Designing a minibinder against a Meiothermus hydrogenase maturation protease

The target was a hydrogenase maturation protease from Meiothermus: MGAVLEMILVAGFGNLLHRDDAFGVRLLERLRDNPELPPEVKLLDAGIGGMHFVQELFSGYRAVVILDALEGQTPGQVRVLQASVTDPRTLPPRVERDMLADLHYAEPGRAMAMAKALDKLPPKAYIVGCVPAVIDLGLGMSPEVENALPIAETKLIKLLKNLLKAEEVGR

The starting design was an 82-residue minibinder: SEEEAVEQLIRMLRRDIAIIKELLRRIPSESKNRVLRIALELFEDELAAVEAGDLESYRKRLEERHDLEIGGDGKVYLEITD

Predicted structure:
């Protein structure tokens, strides 16, 4: 019981059929084979299924790290961000409904908002993302985003180790 | 292909709908499960449209899907700090 609640969830979002929108899923698959991956990390291929991610959070995690494409100006740029998630229950009804409509289109921000409304979002939430060069129907990522994968993997491992080191100190 | 992507979407919608229904069983309180009931309605509507061959909503969202939303009034916001 307590050991499960001390784990970190890493969830890959995106669509392998939509060019650079595959970044999060592709990074997740690289992480599976990384010998430096801490054993306290559970990996989830969320893909385009926002509710699959929400359901997984019912297991209880100390932190969650989202892997996804991120808005930005420089294709291939990797960013590590801490998320602050608005509770959709505090929004006007029309806005709340609009937010919930896009859960099935690989929208991790909306999936996190759903989890928060269900009181299942971990207190620490992070994003490791990459700015896409192209999002369109098709297989394969741009060279910029392909080249970003090893960079993002390094930053992700560093983040995970730092999160686990903070827990050791706090004991 | 678009056909493969549409098949993927249908499978995902069916899975997510099943998940929402299971969560509704686990959370019977109407005040606590309201967001699940809204999502169920929206997901079932989208599945019905896609199964009937109406891909207008899917194609619009493919064109609009870019990144996590950051900032702005009335939307879910991910405020970002280093």
């Amino acid at each position: 019981m307590g050991a499960v609640l001390e784990m970190i969830l890493v969830a890959g979002f995106g669509n392998l059929l939509h060019r650079d929108d595959a970044f999060g899923v592709r990074l997740l698959e690289r992480l599976r084979d990384n010998p430096e991956l801490p054993p306290e990390v559970k990996l989830l291929d969320a893909g385009i299924g926002g509710m699959h991610f929400v359901q997984e959070l019912f297991s209880g995690y100390r932190a969650v790290v989202i892997l996804d494409a991120l808005e930005g100006q420089t294709p291939g740029q990797v960013r590590v961000l801490q998320a602050s998630v608005t509770d959709p229950r505090t929004l006007p009804p029309r806005v709340e409904r609009d937010m919930l409509a896009d859960l099935h289109y690989a929208e991790p921000g909306r999936a996190m908002a759903m989890a928060k409304a269900l009181d299942k979002l971990p207190p620490k939430a992070y994003i490791v993302g990459c700015v896409p060069a192209v999002i369109d129907l098709g297989l394969g990522m741009s060279p910029e985003v392909e080249n970003a994968l090893p960079i993002a993997e390094t930053k992700l491992i560093k983040l995970l180790k730092n999160l686990l080191k903070a827990e050791e100190v706090g004991r | 292909s678009e056909e493969e992507a549409v098949e993927q979407l249908i499978r995902m919608l069916r899975r997510d709908i099943a998940i929402i229904k299971e969560l509704l069983r686990r959370i019977p309180s109407e005040s606590k499960n309201r967001v699940l009931r809204i999502a169920l309605e929206l997901f079932e509507d989208e599945l019905a449209a896609v199964e009937a061959g109406d891909l207008e909503s899917y194609r619009k969202r493919l064109e609009e899907r870019h990144d996590l939303e950051i900032g702005g009034d009335g939307k879910v916001y991910l405020e970002i700090t280093d």

All structures here were computed, so every effect on binding is a prediction rather than a measurement.

1. The first round made the replacement E79R in the binder's strand, where E79 only grazed target Q82 and S84. For this variant, the interface was predicted to bind better than that of the starting design. R79 formed a salt bridge with target E71 and the pose shifted, bringing binder M12 against target Y105 and pairing binder R61 with target E107. The new charge pair probably helped, although its effect cannot be separated from the shift. The variant became the template, the best design so far, on which the next replacement was made.

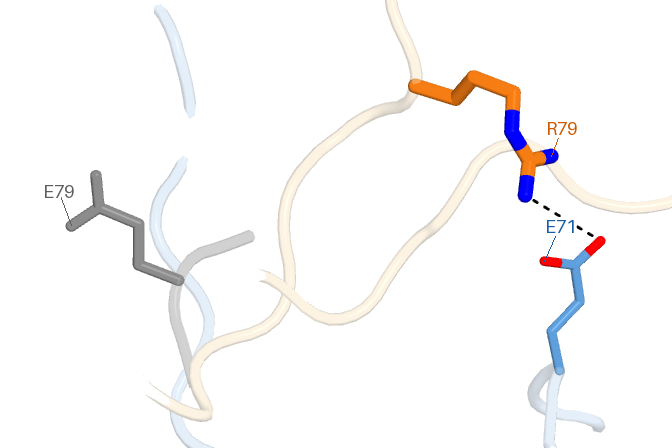
E79R beside target E71, with the old side chain in gray, the new one in orange and the target in blue. The close-ups each come from a single predicted structure, whose polar contacts are dashed; the description keeps to bonds found in a majority of the models.

2. E22L altered a helix 1 glutamate that lay just within reach of target Q55. The binder bearing E22L performed like the template in the prediction. Leucine made equally slight contact with Q55, which suggests that it found little surface to bury there. The template was unchanged.

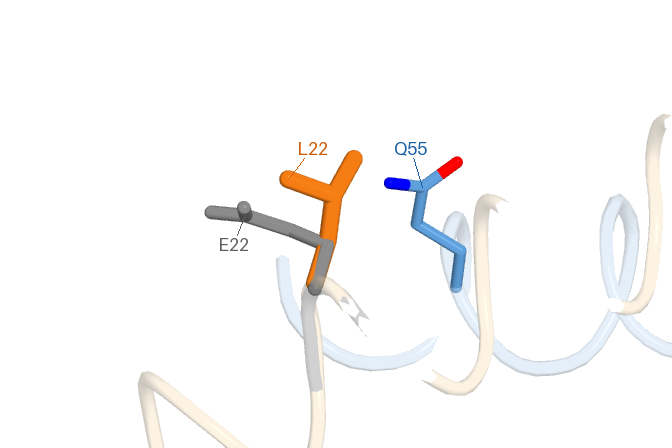
E22L and the nearby target residue Q55.

3. F43T exchanged a helix 2 phenylalanine, which rested against target L103 and H104, for a small polar residue. With F43T in place, predicted binding was stronger than for the template. T43 had no steady target contact, but binder D16 gained a hydrogen bond to the backbone of target H104 while losing one to that of G50. Binder S31 and K32 also reached target R89 and L118, respectively. Removing the phenyl ring may have let the helices settle more favorably, though the contacts at position 43 do not themselves explain the gain. F43T was carried forward.

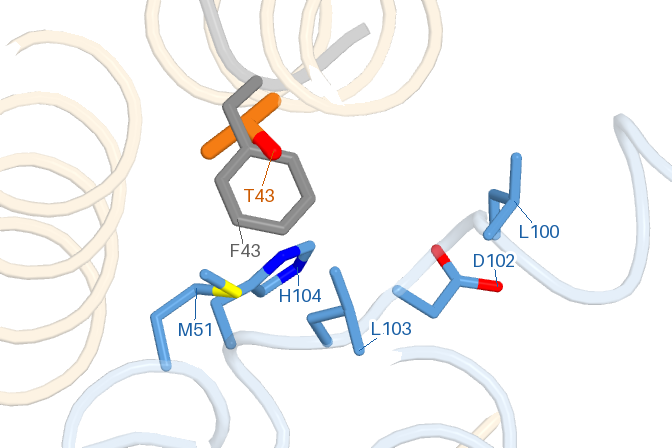
F43T among target M51, L100, D102, L103 and H104.

4. L9Q placed an amide in helix 1 where leucine had lain against target H104 and Y105. As far as predicted binding went, L9Q was severely detrimental. The variant could not be placed on the target with confidence, so no new contacts could be read. A likely explanation is that the target's rings need a nonpolar partner here, and glutamine is costly to bury without hydrogen bonds. L9 stayed.

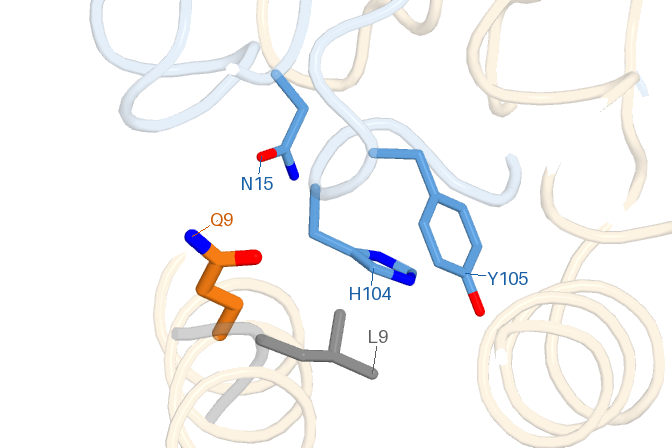
L9Q shown with target N15, H104 and Y105.

5. S1I changed the binder's first residue, a serine that only brushed target L137. According to the prediction, S1I made the binder far worse at holding the target. No reliable bound arrangement emerged, and the serine's slight contact does not explain so large a loss. Serine often caps the start of a helix, which isoleucine cannot do, but such a role here is conjecture. The replacement was dropped.

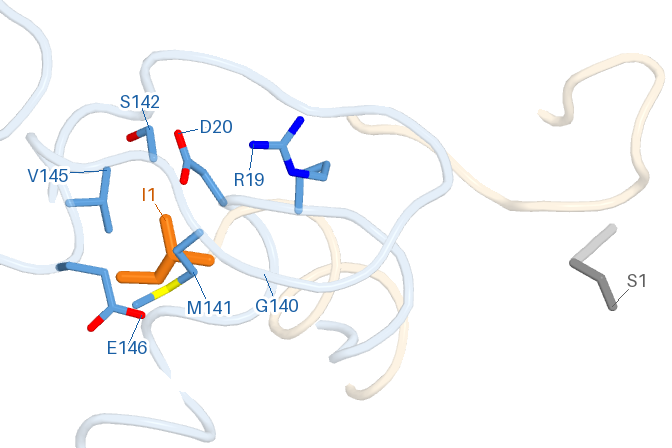
S1I with target R19, D20, G140, M141, S142, V145 and E146.

6. L62M changed a helix 3 leucine that nestled against target H18, D136 and L137. Modeling L62M suggested poorer binding. Methionine kept only a glancing contact with H18, and binder S31 and K32 lost their hold on target R89 and L118. Both side chains are hydrophobic, so the difference probably lay in shape, with branched leucine fitting this patch better than the more flexible methionine. The template kept L62.

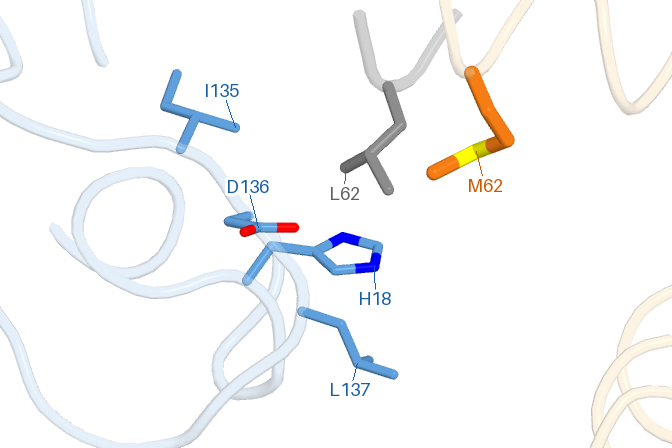
L62M near target H18, I135, D136 and L137.

7. S57P put proline into helix 3 in place of a serine that hydrogen bonded to target Y105. For the S57P variant, the modeled interface bound worse. Proline scarcely reached Y105, and binder Q8 lost its contacts with target N15 and L17. Proline lacks both the serine hydroxyl and the backbone NH used in helical hydrogen bonding, so the lost bond, a strained helix or both may have been responsible. S57 was retained.

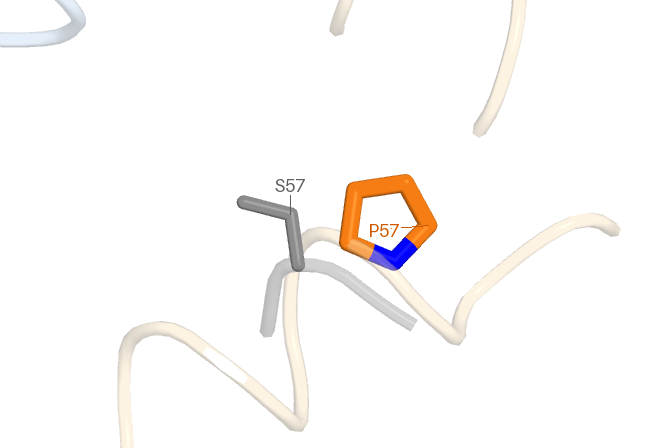
S57P in the binder, with no target residue close enough to be drawn.

8. R15E reversed the charge of a helix 1 residue that leaned on target I48. The binder bearing R15E was predicted to perform like the template. E15 lay against target H52 and hydrogen bonded to it, while binder D16 lost its bond to the backbone of target H104. Gains and losses appear to have canceled at a position that accepted either charge. R15 remained in the template.

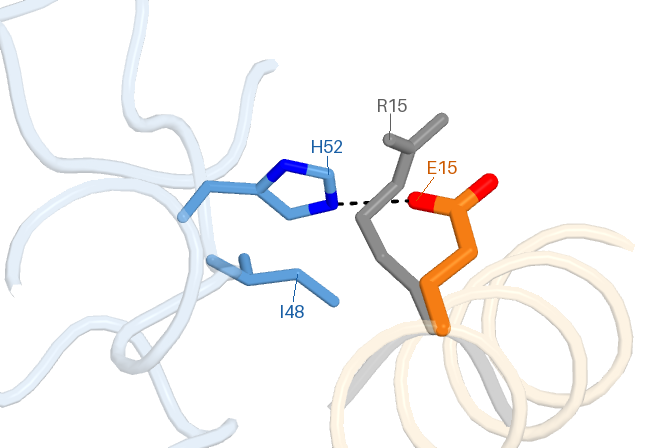
R15E alongside target I48 and H52.

9. L78I moved the branch point of a strand side chain that touched target M99 and G109. With L78I in place, computed binding was about the same as for the template. Isoleucine preserved those contacts and added target A113, while binder L62 lost touch with target D136. This patch seemed to accept either aliphatic shape, and the replacement was not adopted.

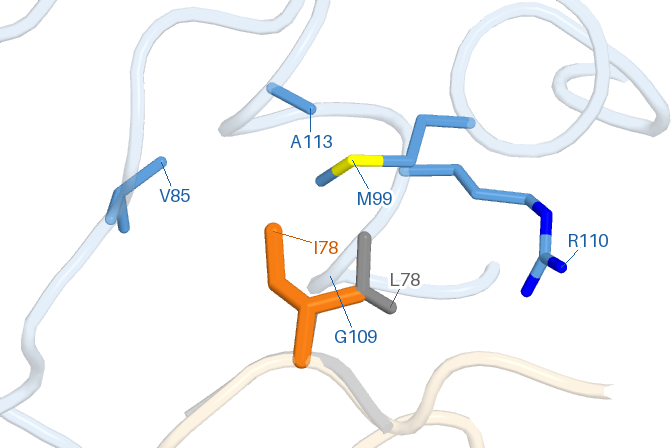
L78I among target V85, M99, G109, R110 and A113.

10. L68F enlarged a binder loop residue that sat against target L70, P108 and G109. For predicted binding, L68F was detrimental. The ring kept those neighbors and also reached target M112 and I127, but helix 1 lost contacts, including the hydrogen bond from binder D16 to the backbone of target M51. The extra bulk may have bought local packing at the expense of the fit elsewhere. The template kept leucine.

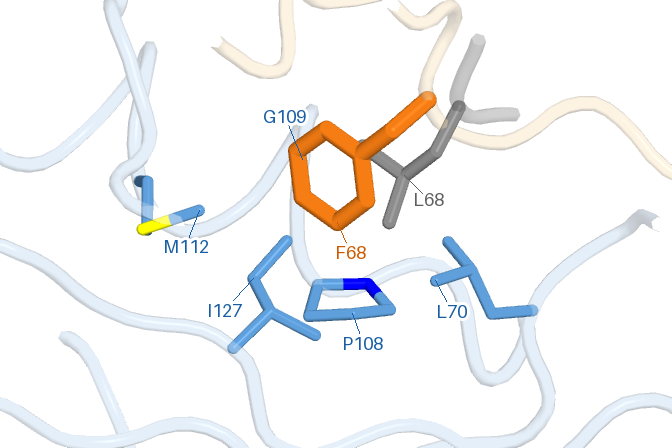
L68F with target L70, P108, G109, M112 and I127.

11. D16N removed the charge from a helix 1 aspartate that touched target M51 and H104 and hydrogen bonded to their backbones. According to the prediction, D16N left the binder worse at holding the target. Asparagine still touched M51 but made neither bond. Since the two side chains are nearly the same size, the result points to the carboxylate, a strong acceptor for backbone NH groups. D16 stayed.

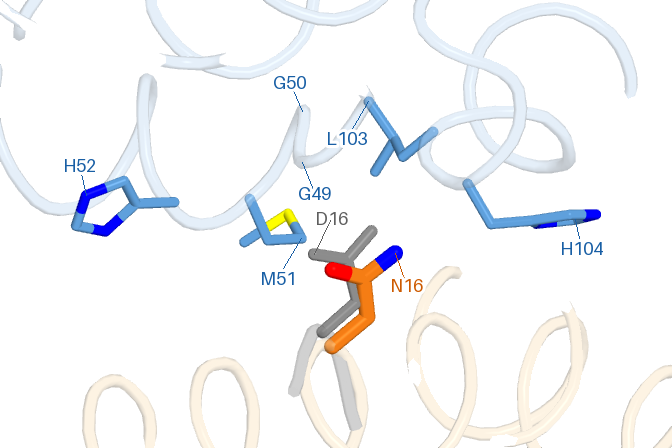
D16N beside target G49, G50, M51, H52, L103 and H104.

12. L9G removed the helix 1 side chain that met target H104 and Y105. The calculation for L9G suggested far poorer binding. As with glutamine, there was no trustworthy model of the complex. Glycine can destabilize a helix, but glutamine suits helices well, so the simplest explanation covering both rounds is the loss of leucine's nonpolar bulk. L9 was again retained.

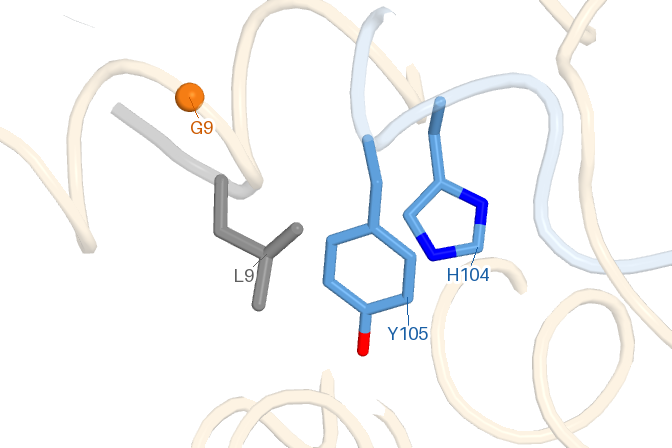
L9G shown with target H104 and Y105.

13. T81I changed a threonine just beyond the binder's strand that had only marginal contact with target D98. For the T81I variant, the interface was predicted to bind better. I81 settled against target V80, L81, Q82 and Y126, and its backbone hydrogen bonded to that of V80. Isoleucine keeps threonine's beta branching, which suits an extended chain, while offering more nonpolar surface. It probably helped fasten the binder's tail along the target's strand. T81I joined the template.

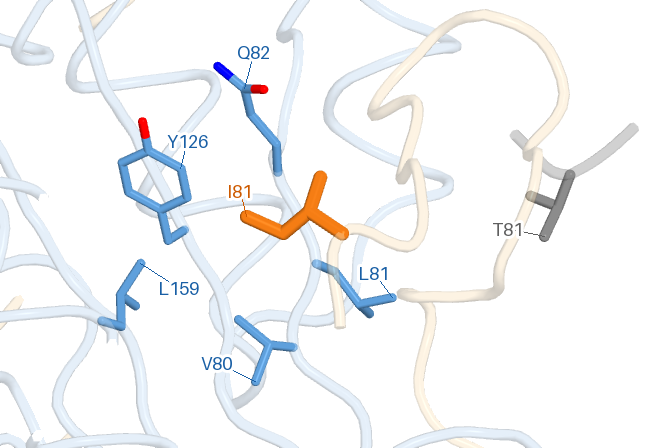
T81I with target V80, L81, Q82, Y126 and L159.

14. T43H put a polar ring into helix 2, where threonine now just skimmed target R110. The binder bearing T43H matched the template in predicted binding. Histidine made contact with target H104, as the original phenylalanine had. Because this ring was tolerated, small size alone is unlikely to explain round 3; polarity may also have mattered, although the template had changed in between. T43 was kept.

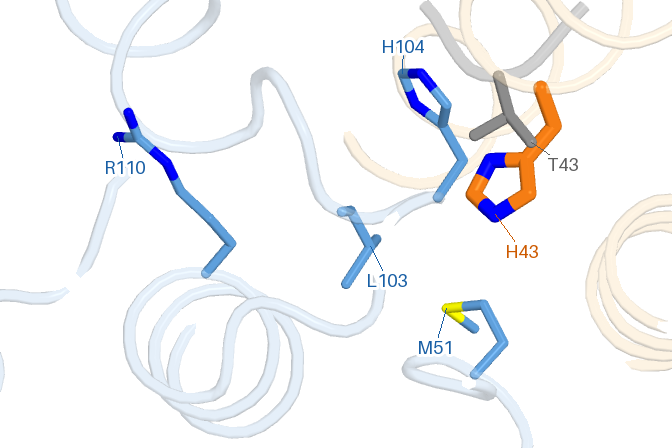
T43H near target M51, L103, H104 and R110.

15. D82R reversed the charge of the binder's last side chain, which formed a salt bridge with target R79. With D82R in place, binding was expected to be weaker than for the template. The new arginine found no lasting partner, and the backbone of binder G74 lost its hydrogen bond to target T86. Giving up the charge pair probably loosened this end of the binder. D82 remained.

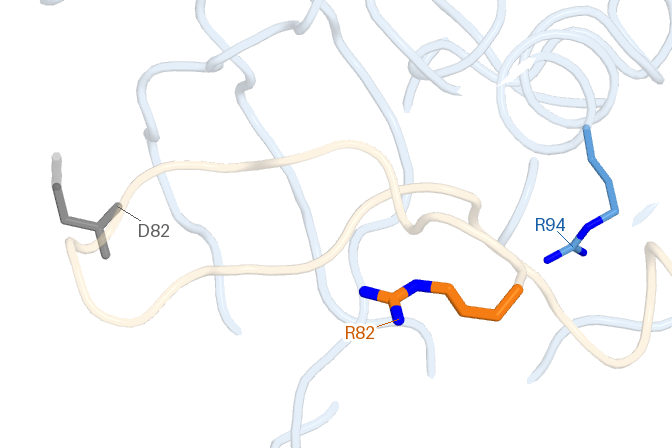
D82R and target R94.

16. D16I substituted a hydrophobic side chain for the helix 1 aspartate, which in this template touched target M51 and hydrogen bonded to its backbone. In terms of predicted binding, D16I was highly detrimental. The modeling gave no dependable placement for the binder. Together with round 11, this suggests a graded need for a hydrogen bond acceptor: aspartate served best, neutral asparagine less well, and isoleucine, whose side chain accepts none, worst. The replacement was discarded.

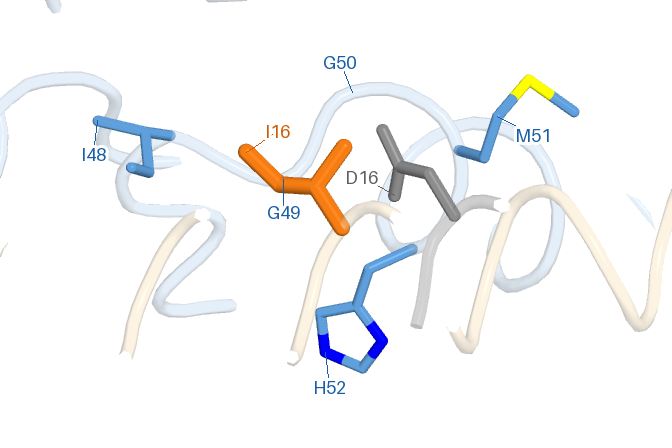
D16I with target I48, G49, G50, M51 and H52.

17. L42G stripped the side chain from a helix 2 leucine in contact with target A101. According to the prediction, L42G made the binder no better or worse at holding the target. Glycine hardly reached A101, while binder L62 regained target D136 and binder E64 hydrogen bonded to target H104. Unlike L9, this leucine apparently contributed little, or the new contacts made up for it. The template did not change.

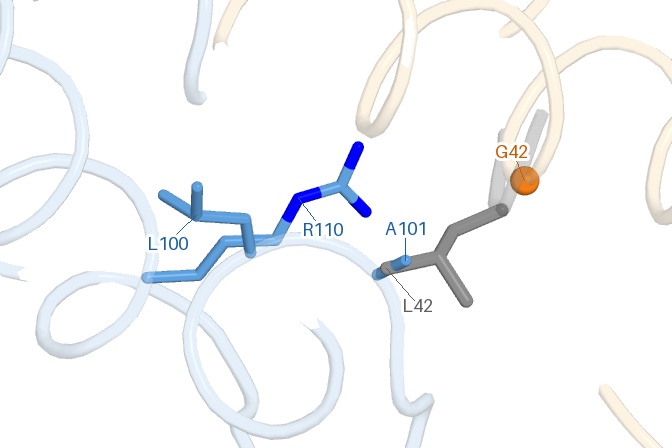
L42G near target L100, A101 and R110.

18. E69P introduced proline at a binder loop position that rested against target E71. Modeling E69P suggested poorer binding. Proline still touched E71, but binder I70 parted from target L81, and the backbone of binder G74 lost its bond to target T86. Removing a negative charge beside another might seem helpful, yet proline's restricted backbone probably disturbed the loop leading into the strand. E69 was kept.

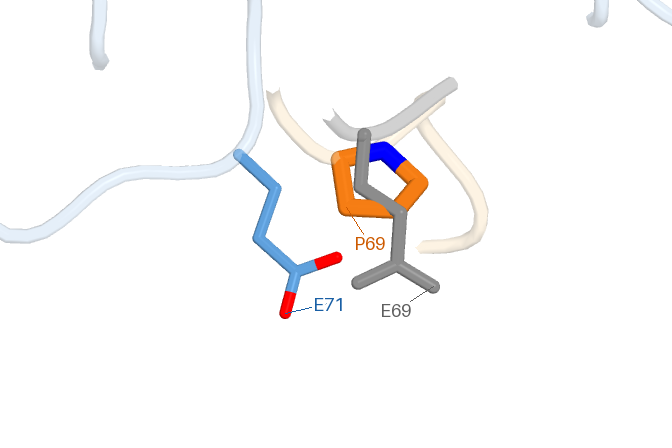
E69P beside target E71.

The best design was E79R/F43T/T81I, from round 13, and it was predicted to bind far better than the start, with a confidently modeled interface.

Its sequence was: SEEEAVEQLIRMLRRDIAIIKELLRRIPSESKNRVLRIALELTEDELAAVEAGDLESYRKRLEERHDLEIGGDGKVYLRIID

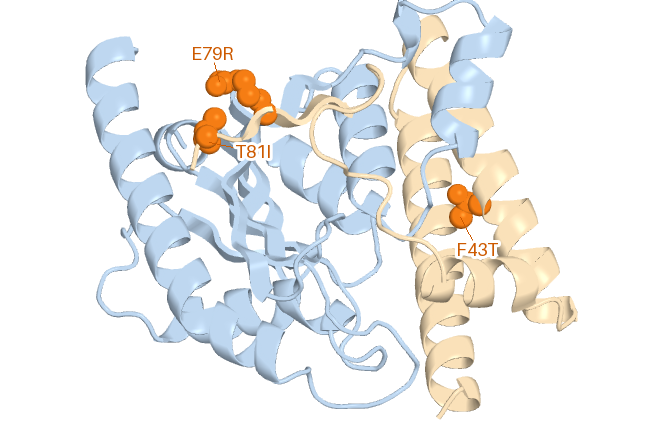
The whole final complex, with the target in pale blue, the binder in pale orange and the side chains of E79R/F43T/T81I as orange spheres.

In helix 1, the predictions favored leucine at binder position 9, against target Y105, and aspartate at 16, bonded to the backbone of target M51. Along the target strand running from R79 to V85, they favored an extended binder segment with backbone pairing, a branched hydrophobic residue at 81 and an acid at 82 facing target R79. Arginine was preferred to glutamate at binder position 79, although in the final model it bonded to target Q82 rather than E71. Leucine was preferred to methionine at binder position 62 and to phenylalanine at 68, while 43 was best served by a polar residue, threonine or histidine.

Binder positions 15, 22, 42 and 78 tolerated the replacement tried at each. The predictions argued against proline at 57 or 69, isoleucine at 1, a positive charge at 82, and loss of either the nonpolar bulk at 9 or the carboxylate at 16.